Interviewer: A tryptophan on a strand lies among helices and loops at this site on the putative mono-oxygenase ydhR from Actinomycetes.

The target sequence is: MRIRIVTFGLTIPVESYNAHAVQIAPEFTAWPGLLGKWWLSDTVSATFGGVYLFASRRDADRSRETGLFQGLFANPALKDITVQEYDVLDTATAITAPTTQTSALQETP

The starting nanobody is: QLQLVESGGGLVQAGGSMRLSCAASRNFHLAYAGWHRQAPGKQRELVAKILSRTTDYADSVKGRFTISRDNTKNTVYLQMNSLKVEDTAVYYCAARIPFVDELYWGQGTQVTVSS

The two are predicted to dock like this:
């Protein structure tokens, strides 16, 4: 798996960002291999953005060619944009993030 | 810096079909897109809009016009079927990029429907 961390500040009010974020969020569901996206809205540090979990490096790489990604860097509503990507240590992560916990409880003989 | 370029206008006979295109000048996602039209001596009116996956149409074009978006080309289309003389107007593309309230406009394309 691959993680992307995007952070930025806003040049617009937080309420406007939050409303636009809800409207645009469904567009990300069309990204092949996007397993989840956590939207950041930390008003104390004035830090916004997203944490993305991709099934593969190839899925993460393809997403960088989209207008949703490329448009970030020229968007006047955003400032101080940073992008970091990391491979996931899948074996250790599986121990601490049991996404099938409800299913495991139901399937235990 | 977003520029919108309309194409596909021209002359068509009543009952005919035409497709308008609106392309972004850069690789921007069009979070909102709409088509407006202005007939001679009239005010500009909304014809069709798309926001996320929700479409909406003016009553005068429902069932005849379809708005769609191709996110791989950052292009919005207006498919116009069963055209009437009353559809004669300059058609304008309007769009927004994510998180920005400012509406960007194309320069317009003429559609002329002859009887």
């Amino acid at each position: 798996m691959r993680i992307r961390i995007v952070t930025f500040g806003l040049t617009i009010p937080v309420e406007s960002y939050n409303a636009h974020a809800v409207q645009i969020a469904p567009e990300f569901t069309a990204w092949p291999g996007l397993l989840g996206k956590w939207w950041l809205s930390d008003t104390v540090s004035a830090t916004f953005g997203g944490v993305y979990l991709f099934a593969s490096r190839r899925d993460a790489d393809r997403s960088r060619e989209t207008g949703l990604f490329q448009g970030l860097f020229a968007n006047p509503a955003l400032k101080d944009i940073t992008v970091q990507e990391y491979d996931v240590l899948d074996t250790a992560t599986a121990i601490t993030a049991p996404t099938t916990q409800t299913s495991a409880l139901q399937e235990t003989p | 810096q977003l520029q919108l370029v309309e194409s596909g206008g021209g002359l068509v006979q009543a009952g005919g079909s035409m497709r308008l295109s609106c392309a972004a000048s850069r690789n921007f996602h069009l979070a909102y897109a709409g088509w407006h039209r202005q007939a001679p001596g009239k005010q500009r009116e909304l014809v069709a809009k798309i926001l996320s996956r929700t479409t909406d149409y003016a009553d005068s074009v429902k069932g005849r016009f379809t708005i769609s978006r191709d996110n791989t080309k950052n292009t919005v289309y207006l498919q116009m079927n069963s055209l009437k003389v009353e559809d004669t107007a300059v058609y304008y593309c309007a769009a927004r990029i994510p998180f920005v309230d400012e509406l960007y406009w194309g320069q317009g394309t003429q559609v002329t429907v002859s009887s």

How do they meet?

Designer: All structures and outcomes here are computed, not measured. Numbering runs sequentially along each chain. In the binder's CDR3 loop, F99 rests against that tryptophan, W39, and target Y17, H20, A21, I24 and L78. CDR1 lies along target residues E65 to A74, and framework R69 forms a salt bridge with target E27.

Interviewer: Estimate whether the first trial, F28W, H29F, L51D and V100W, improves, impairs or maintains binding.

Designer: It is predicted to improve binding, and all four substitutions carry forward in the incumbent, the best design so far. In CDR1, W28 keeps target G71 and A74 and adds N75, while F29 keeps E27, G67 and L68 and adds I24. In CDR3, W100 extends from target P76 to I12 and A77. Position 51, in CDR2, has no steady contact either way. Larger rings plausibly bury more nonpolar surface, but no single substitution can take the credit.

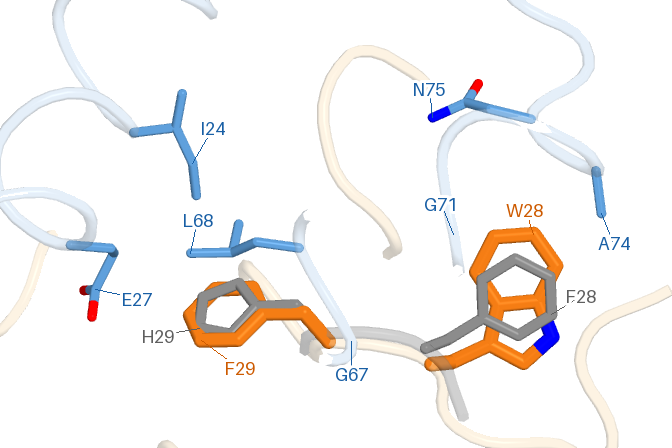
H29F and F28W near target I24, E27, G71 and N75, with old side chains gray, new ones orange and target residues blue. Each close-up shows one of several predicted models, with close polar atoms joined by dashes; only those that persist from model to model count as bonds in the text.

Interviewer: How do W28F, F29H, R53S and W100I affect recognition of the target?

Designer: Predicted recognition suffers greatly. F28 holds only target A74, H29 loses I24, and I100 loses I12. In CDR2, S53 gives up arginine's packing against target P26 and its salt bridge with E27. The losses may add up.

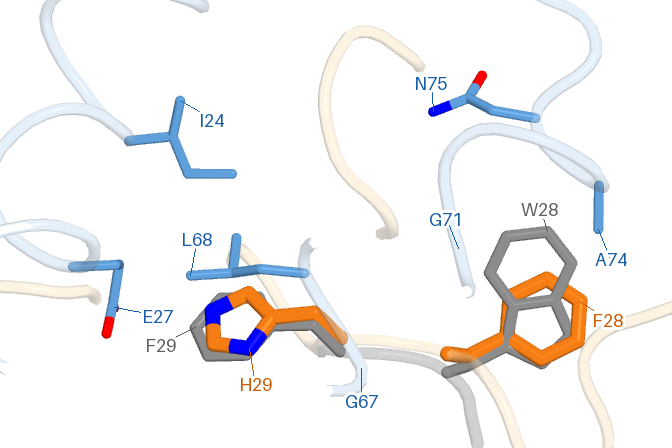
F29H and W28F near target I24, E27, G71 and A74.

Interviewer: What's the binding verdict on F99H?

Designer: Unfavorable: much weaker predicted binding. Phenylalanine touches target Y17, H20, A21, I24 and W39, whereas the variant cannot be placed reliably. Histidine may be too polar for this largely hydrophobic pocket.

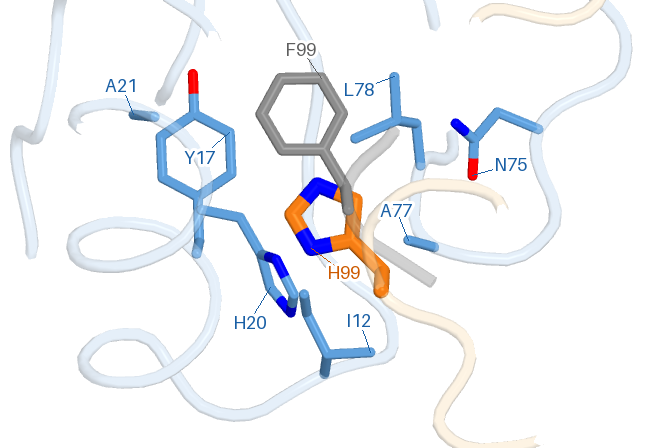
F99H laid onto the incumbent's pose, near target Y17, H20 and A21.

Interviewer: Weaker or stronger: the binder with W28S, F29I, R53Q and F99R?

Designer: Far weaker, by prediction, with no dependable pose. Three contacting rings go, along with the charge paired with target E27. Burying arginine at 99 could also be costly.

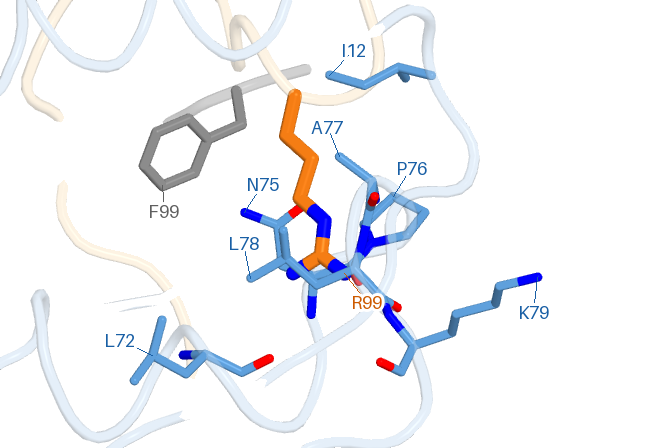
F99R laid onto the incumbent's pose, near target I12, N75 and L78.

Interviewer: Do W28V, R53G, W100V and D101E improve, impair or maintain binding?

Designer: They are expected to impair it severely. The new contacts are uncertain, but valines probably cannot cover what the tryptophans do around target G71 and P76, and glycine cannot form a salt bridge.

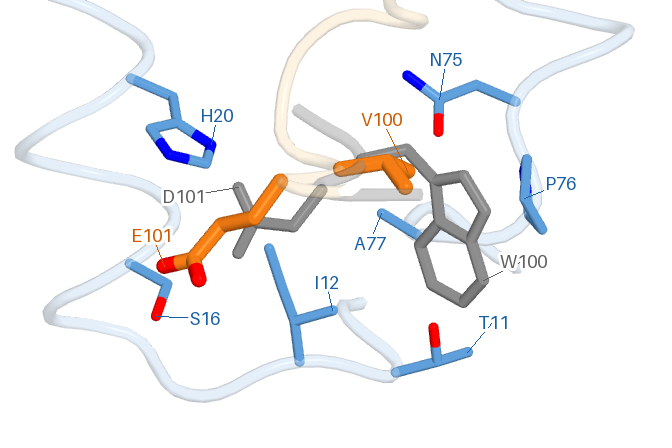
W100V and D101E near target I12, H20 and P76.

Interviewer: What happens to recognition with W28Q, F29P, S52Q and I97V?

Designer: Modelled recognition falls sharply, and no clear pose emerges. CDR1 loses both rings facing the target helices, and proline may distort the loop. The substitutions at 52 and 97, beside target Q23 and P76 respectively, may contribute too.

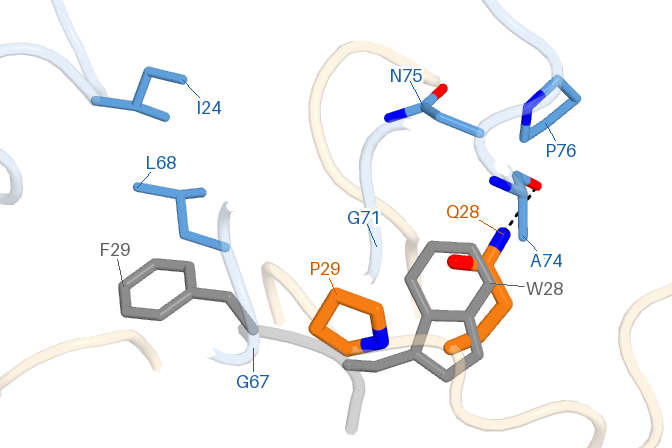
F29P and W28Q near target I24, L68 and G71.

Interviewer: What's the verdict on P98T?

Designer: Unfavorable: far weaker computed binding. This CDR3 proline sits against target I24 while its backbone hydrogen-bonds to N75. The variant has no trustworthy placement, perhaps because proline's rigidity holds the loop in shape.

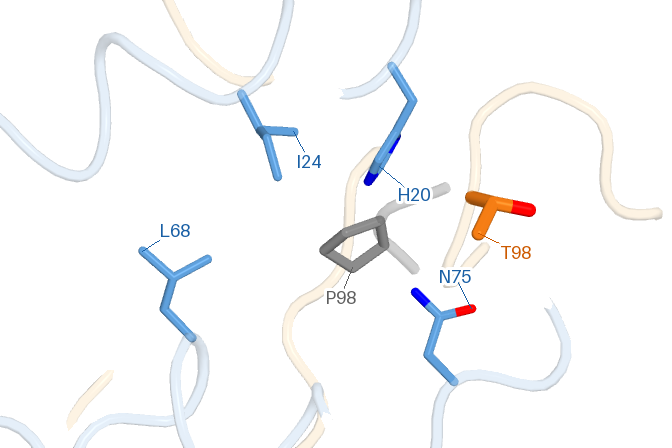
P98T near target H20, I24, L68 and N75.

Interviewer: Weaker or stronger with F99L?

Designer: Neither: predicted binding is about the same, so the incumbent stays. Leucine keeps target Y17 and H20, loses A21, I24 and W39, and gains L78. A hydrophobic side chain with enough reach apparently serves without a ring.

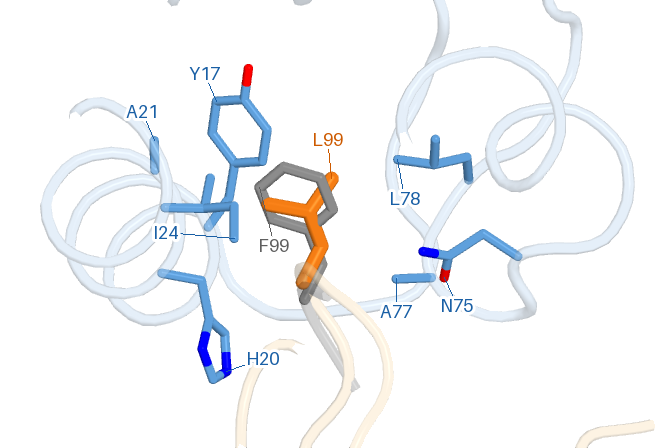
F99L near target Y17, H20 and L78.

Interviewer: Estimate the effect of F99Y on binding.

Designer: Predicted binding improves, and Y99 joins the incumbent. Tyrosine retains target Y17, H20, I24 and W39 and trades A21 for L78. In CDR2, D51 gains a hydrogen bond to target Q23, and S52 gains packing and a hydrogen bond with E27. The hydroxyl has no evident partner, so the benefit may come from how the binder settles.

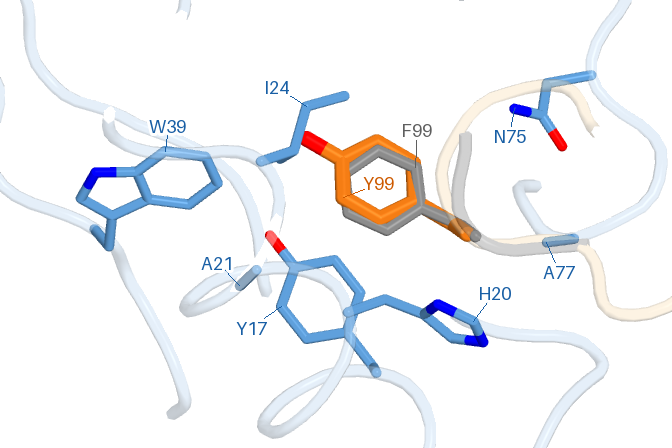
F99Y near target Y17, H20, I24 and W39.

Interviewer: How does W28Y affect recognition?

Designer: Recognition is expected to suffer. Both rings touch target G71 and A74, so local contacts don't explain it. Elsewhere, binder N27 gains a hydrogen bond to target Q70 and binder I97 meets N75, but D51 and R53 lose their hydrogen bonds to target Q23 and the V22 backbone.

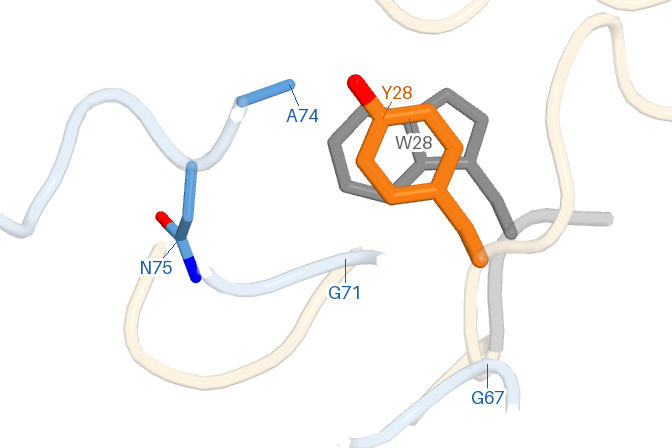
W28Y near target G71, A74 and N75.

Interviewer: What's the verdict on F29W, S52M, R53S and P98V?

Designer: Unfavorable: much weaker modelled binding, without a reliable pose. Methionine lacks serine's hydroxyl for bonding to target E27, the proline against I24 is gone, and tryptophan may crowd the space by L68. Their effects cannot be separated.

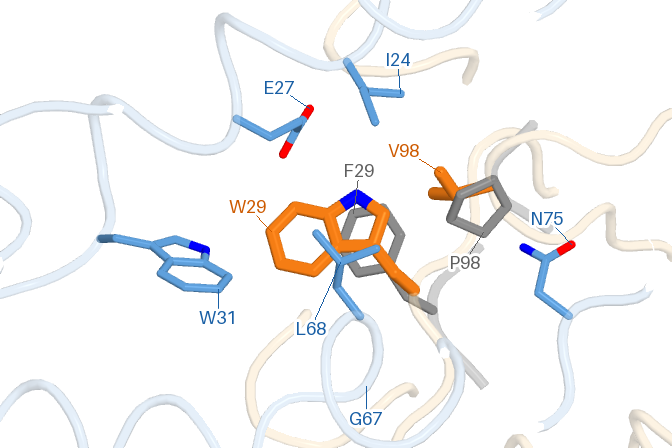
F29W and P98V near target I24, E27, L68 and N75.

Interviewer: Weaker or stronger with R26Y, R53W, I97L and Y99W?

Designer: Much weaker in the prediction, and the new contacts are unresolved. R26, in CDR1, has no steady contact to lose. Tryptophans might disrupt the bond from 53 to target V22 and overfill the pocket around 99.

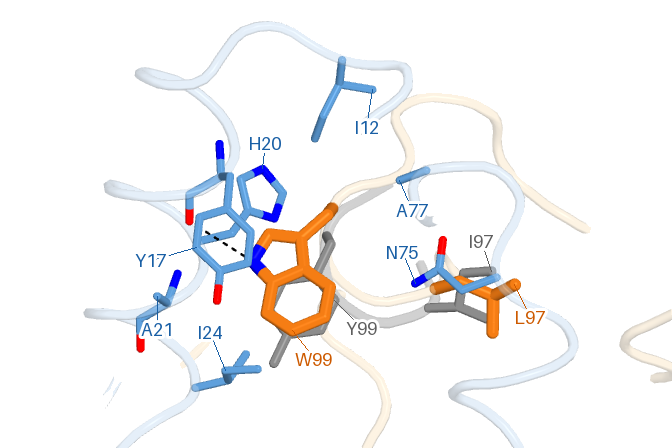
Y99W and I97L near target Y17, H20, I24 and N75.

Interviewer: Does I97N improve, impair or maintain binding?

Designer: It is predicted to impair binding heavily, leaving no convincing pose. I97 only grazes target N75 and P76, so its contacts hardly explain this. It may instead support the shape of CDR3.

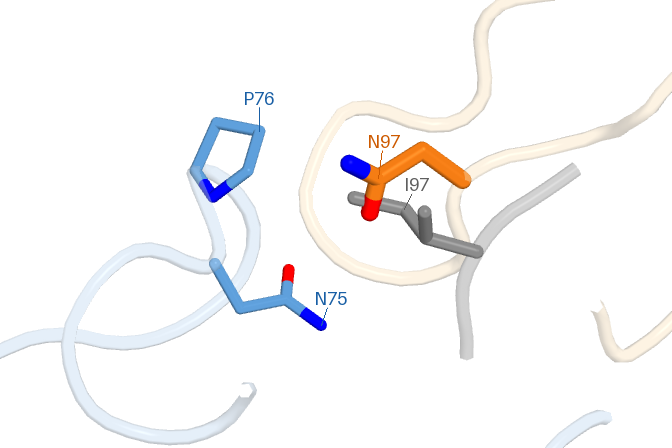
I97N laid onto the incumbent's pose, near target N75 and P76.

Interviewer: How does recognition fare with R26G, R53Y, P98R and Y99S?

Designer: Computed recognition suffers badly, and placement is uncertain. Serine is probably too small to reach target W39 as tyrosine does, and arginine replaces the proline against I24, though the other substitutions may matter too.

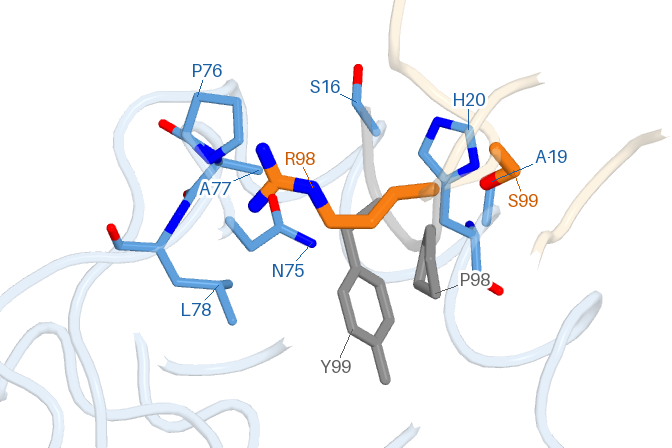
Y99S and P98R laid onto the incumbent's pose, near target H20, N75 and L78.

Interviewer: What's the binding verdict on D101E?

Designer: Unfavorable: weaker predicted binding. Both acids hydrogen-bond from CDR3 to target H20, so the contacts offer no explanation. The longer, more flexible glutamate may cost more to hold in place.

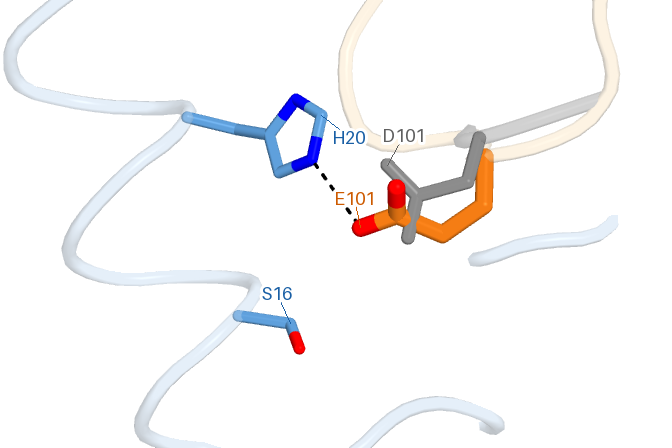
D101E near target S16 and H20.

Interviewer: Weaker or stronger with Y99V?

Designer: Far weaker, as modelled, with no settled pose. Tyrosine spans the target pocket from Y17 to W39 and L78. Valine is hydrophobic like the tolerated leucine, but it is shorter and branches nearer the backbone, so it probably leaves the pocket unfilled.

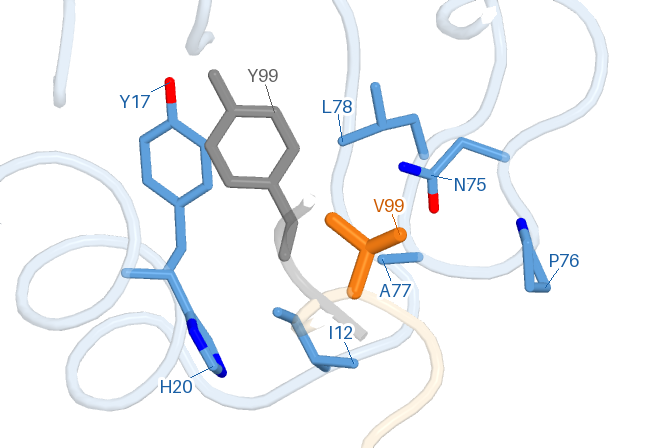
Y99V laid onto the incumbent's pose, near target Y17, H20 and L78.

Interviewer: Estimate what N27S, R53N, Y99T and W100F do to binding.

Designer: They are expected to impair it greatly, and the new contacts cannot be assigned. N27 only brushes target E65, G67 and Q70. Threonine shares valine's short shape, and phenylalanine offers target I12, P76 and A77 less surface, but no cause is isolated.

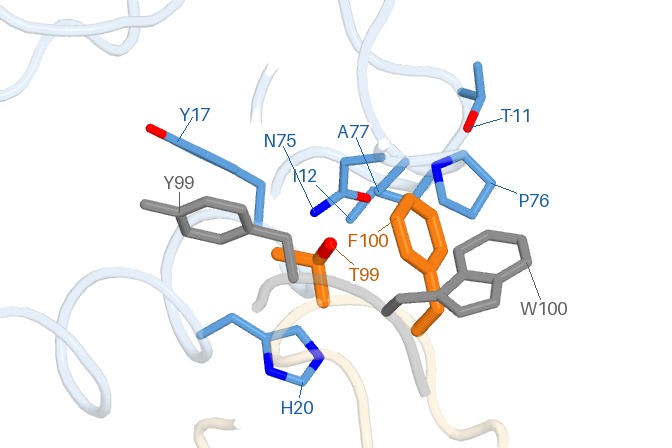
Y99T and W100F laid onto the incumbent's pose, near target I12, Y17, H20 and P76.

Interviewer: Which design is best overall?

Designer: The one carrying F28W, H29F, L51D, F99Y and V100W. It is predicted to bind better than the start, with moderate confidence in its interface.

Its sequence is: QLQLVESGGGLVQAGGSMRLSCAASRNWFLAYAGWHRQAPGKQRELVAKIDSRTTDYADSVKGRFTISRDNTKNTVYLQMNSLKVEDTAVYYCAARIPYWDELYWGQGTQVTVSS

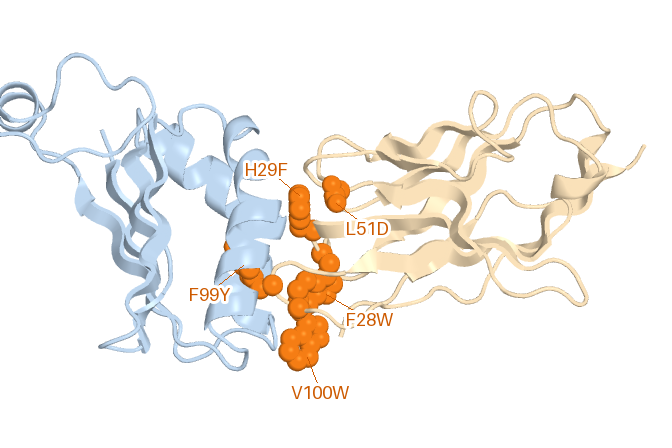
The final complex, with the target pale blue, the binder pale orange and side chains that differ from the start as orange spheres.

Interviewer: What does this target want from a binder?

Designer: The predictions favor a CDR3 that fills the pocket formed by target Y17, H20, I24, W39 and L78. Tyrosine at binder position 99 does best, ahead of phenylalanine and leucine. Around it, they favor isoleucine at 97, proline at 98 and aspartate at 101 for target H20.

They also favor broad aromatic surfaces: W28 against target G71 and A74, F29 against I24 and L68, and W100 against I12, P76 and A77, though support for F29 and W100 comes only from combined substitutions. At the polar edge, binder D51, S52 and R53 hydrogen-bond along target V22, Q23 and E27, while framework R69 and K73 pair with E27.

The predictions argue against histidine or valine at 99, threonine at 98, asparagine at 97 and stripping out several rings together. Even the conservative W28Y and D101E weaken modelled binding while keeping their own contacts.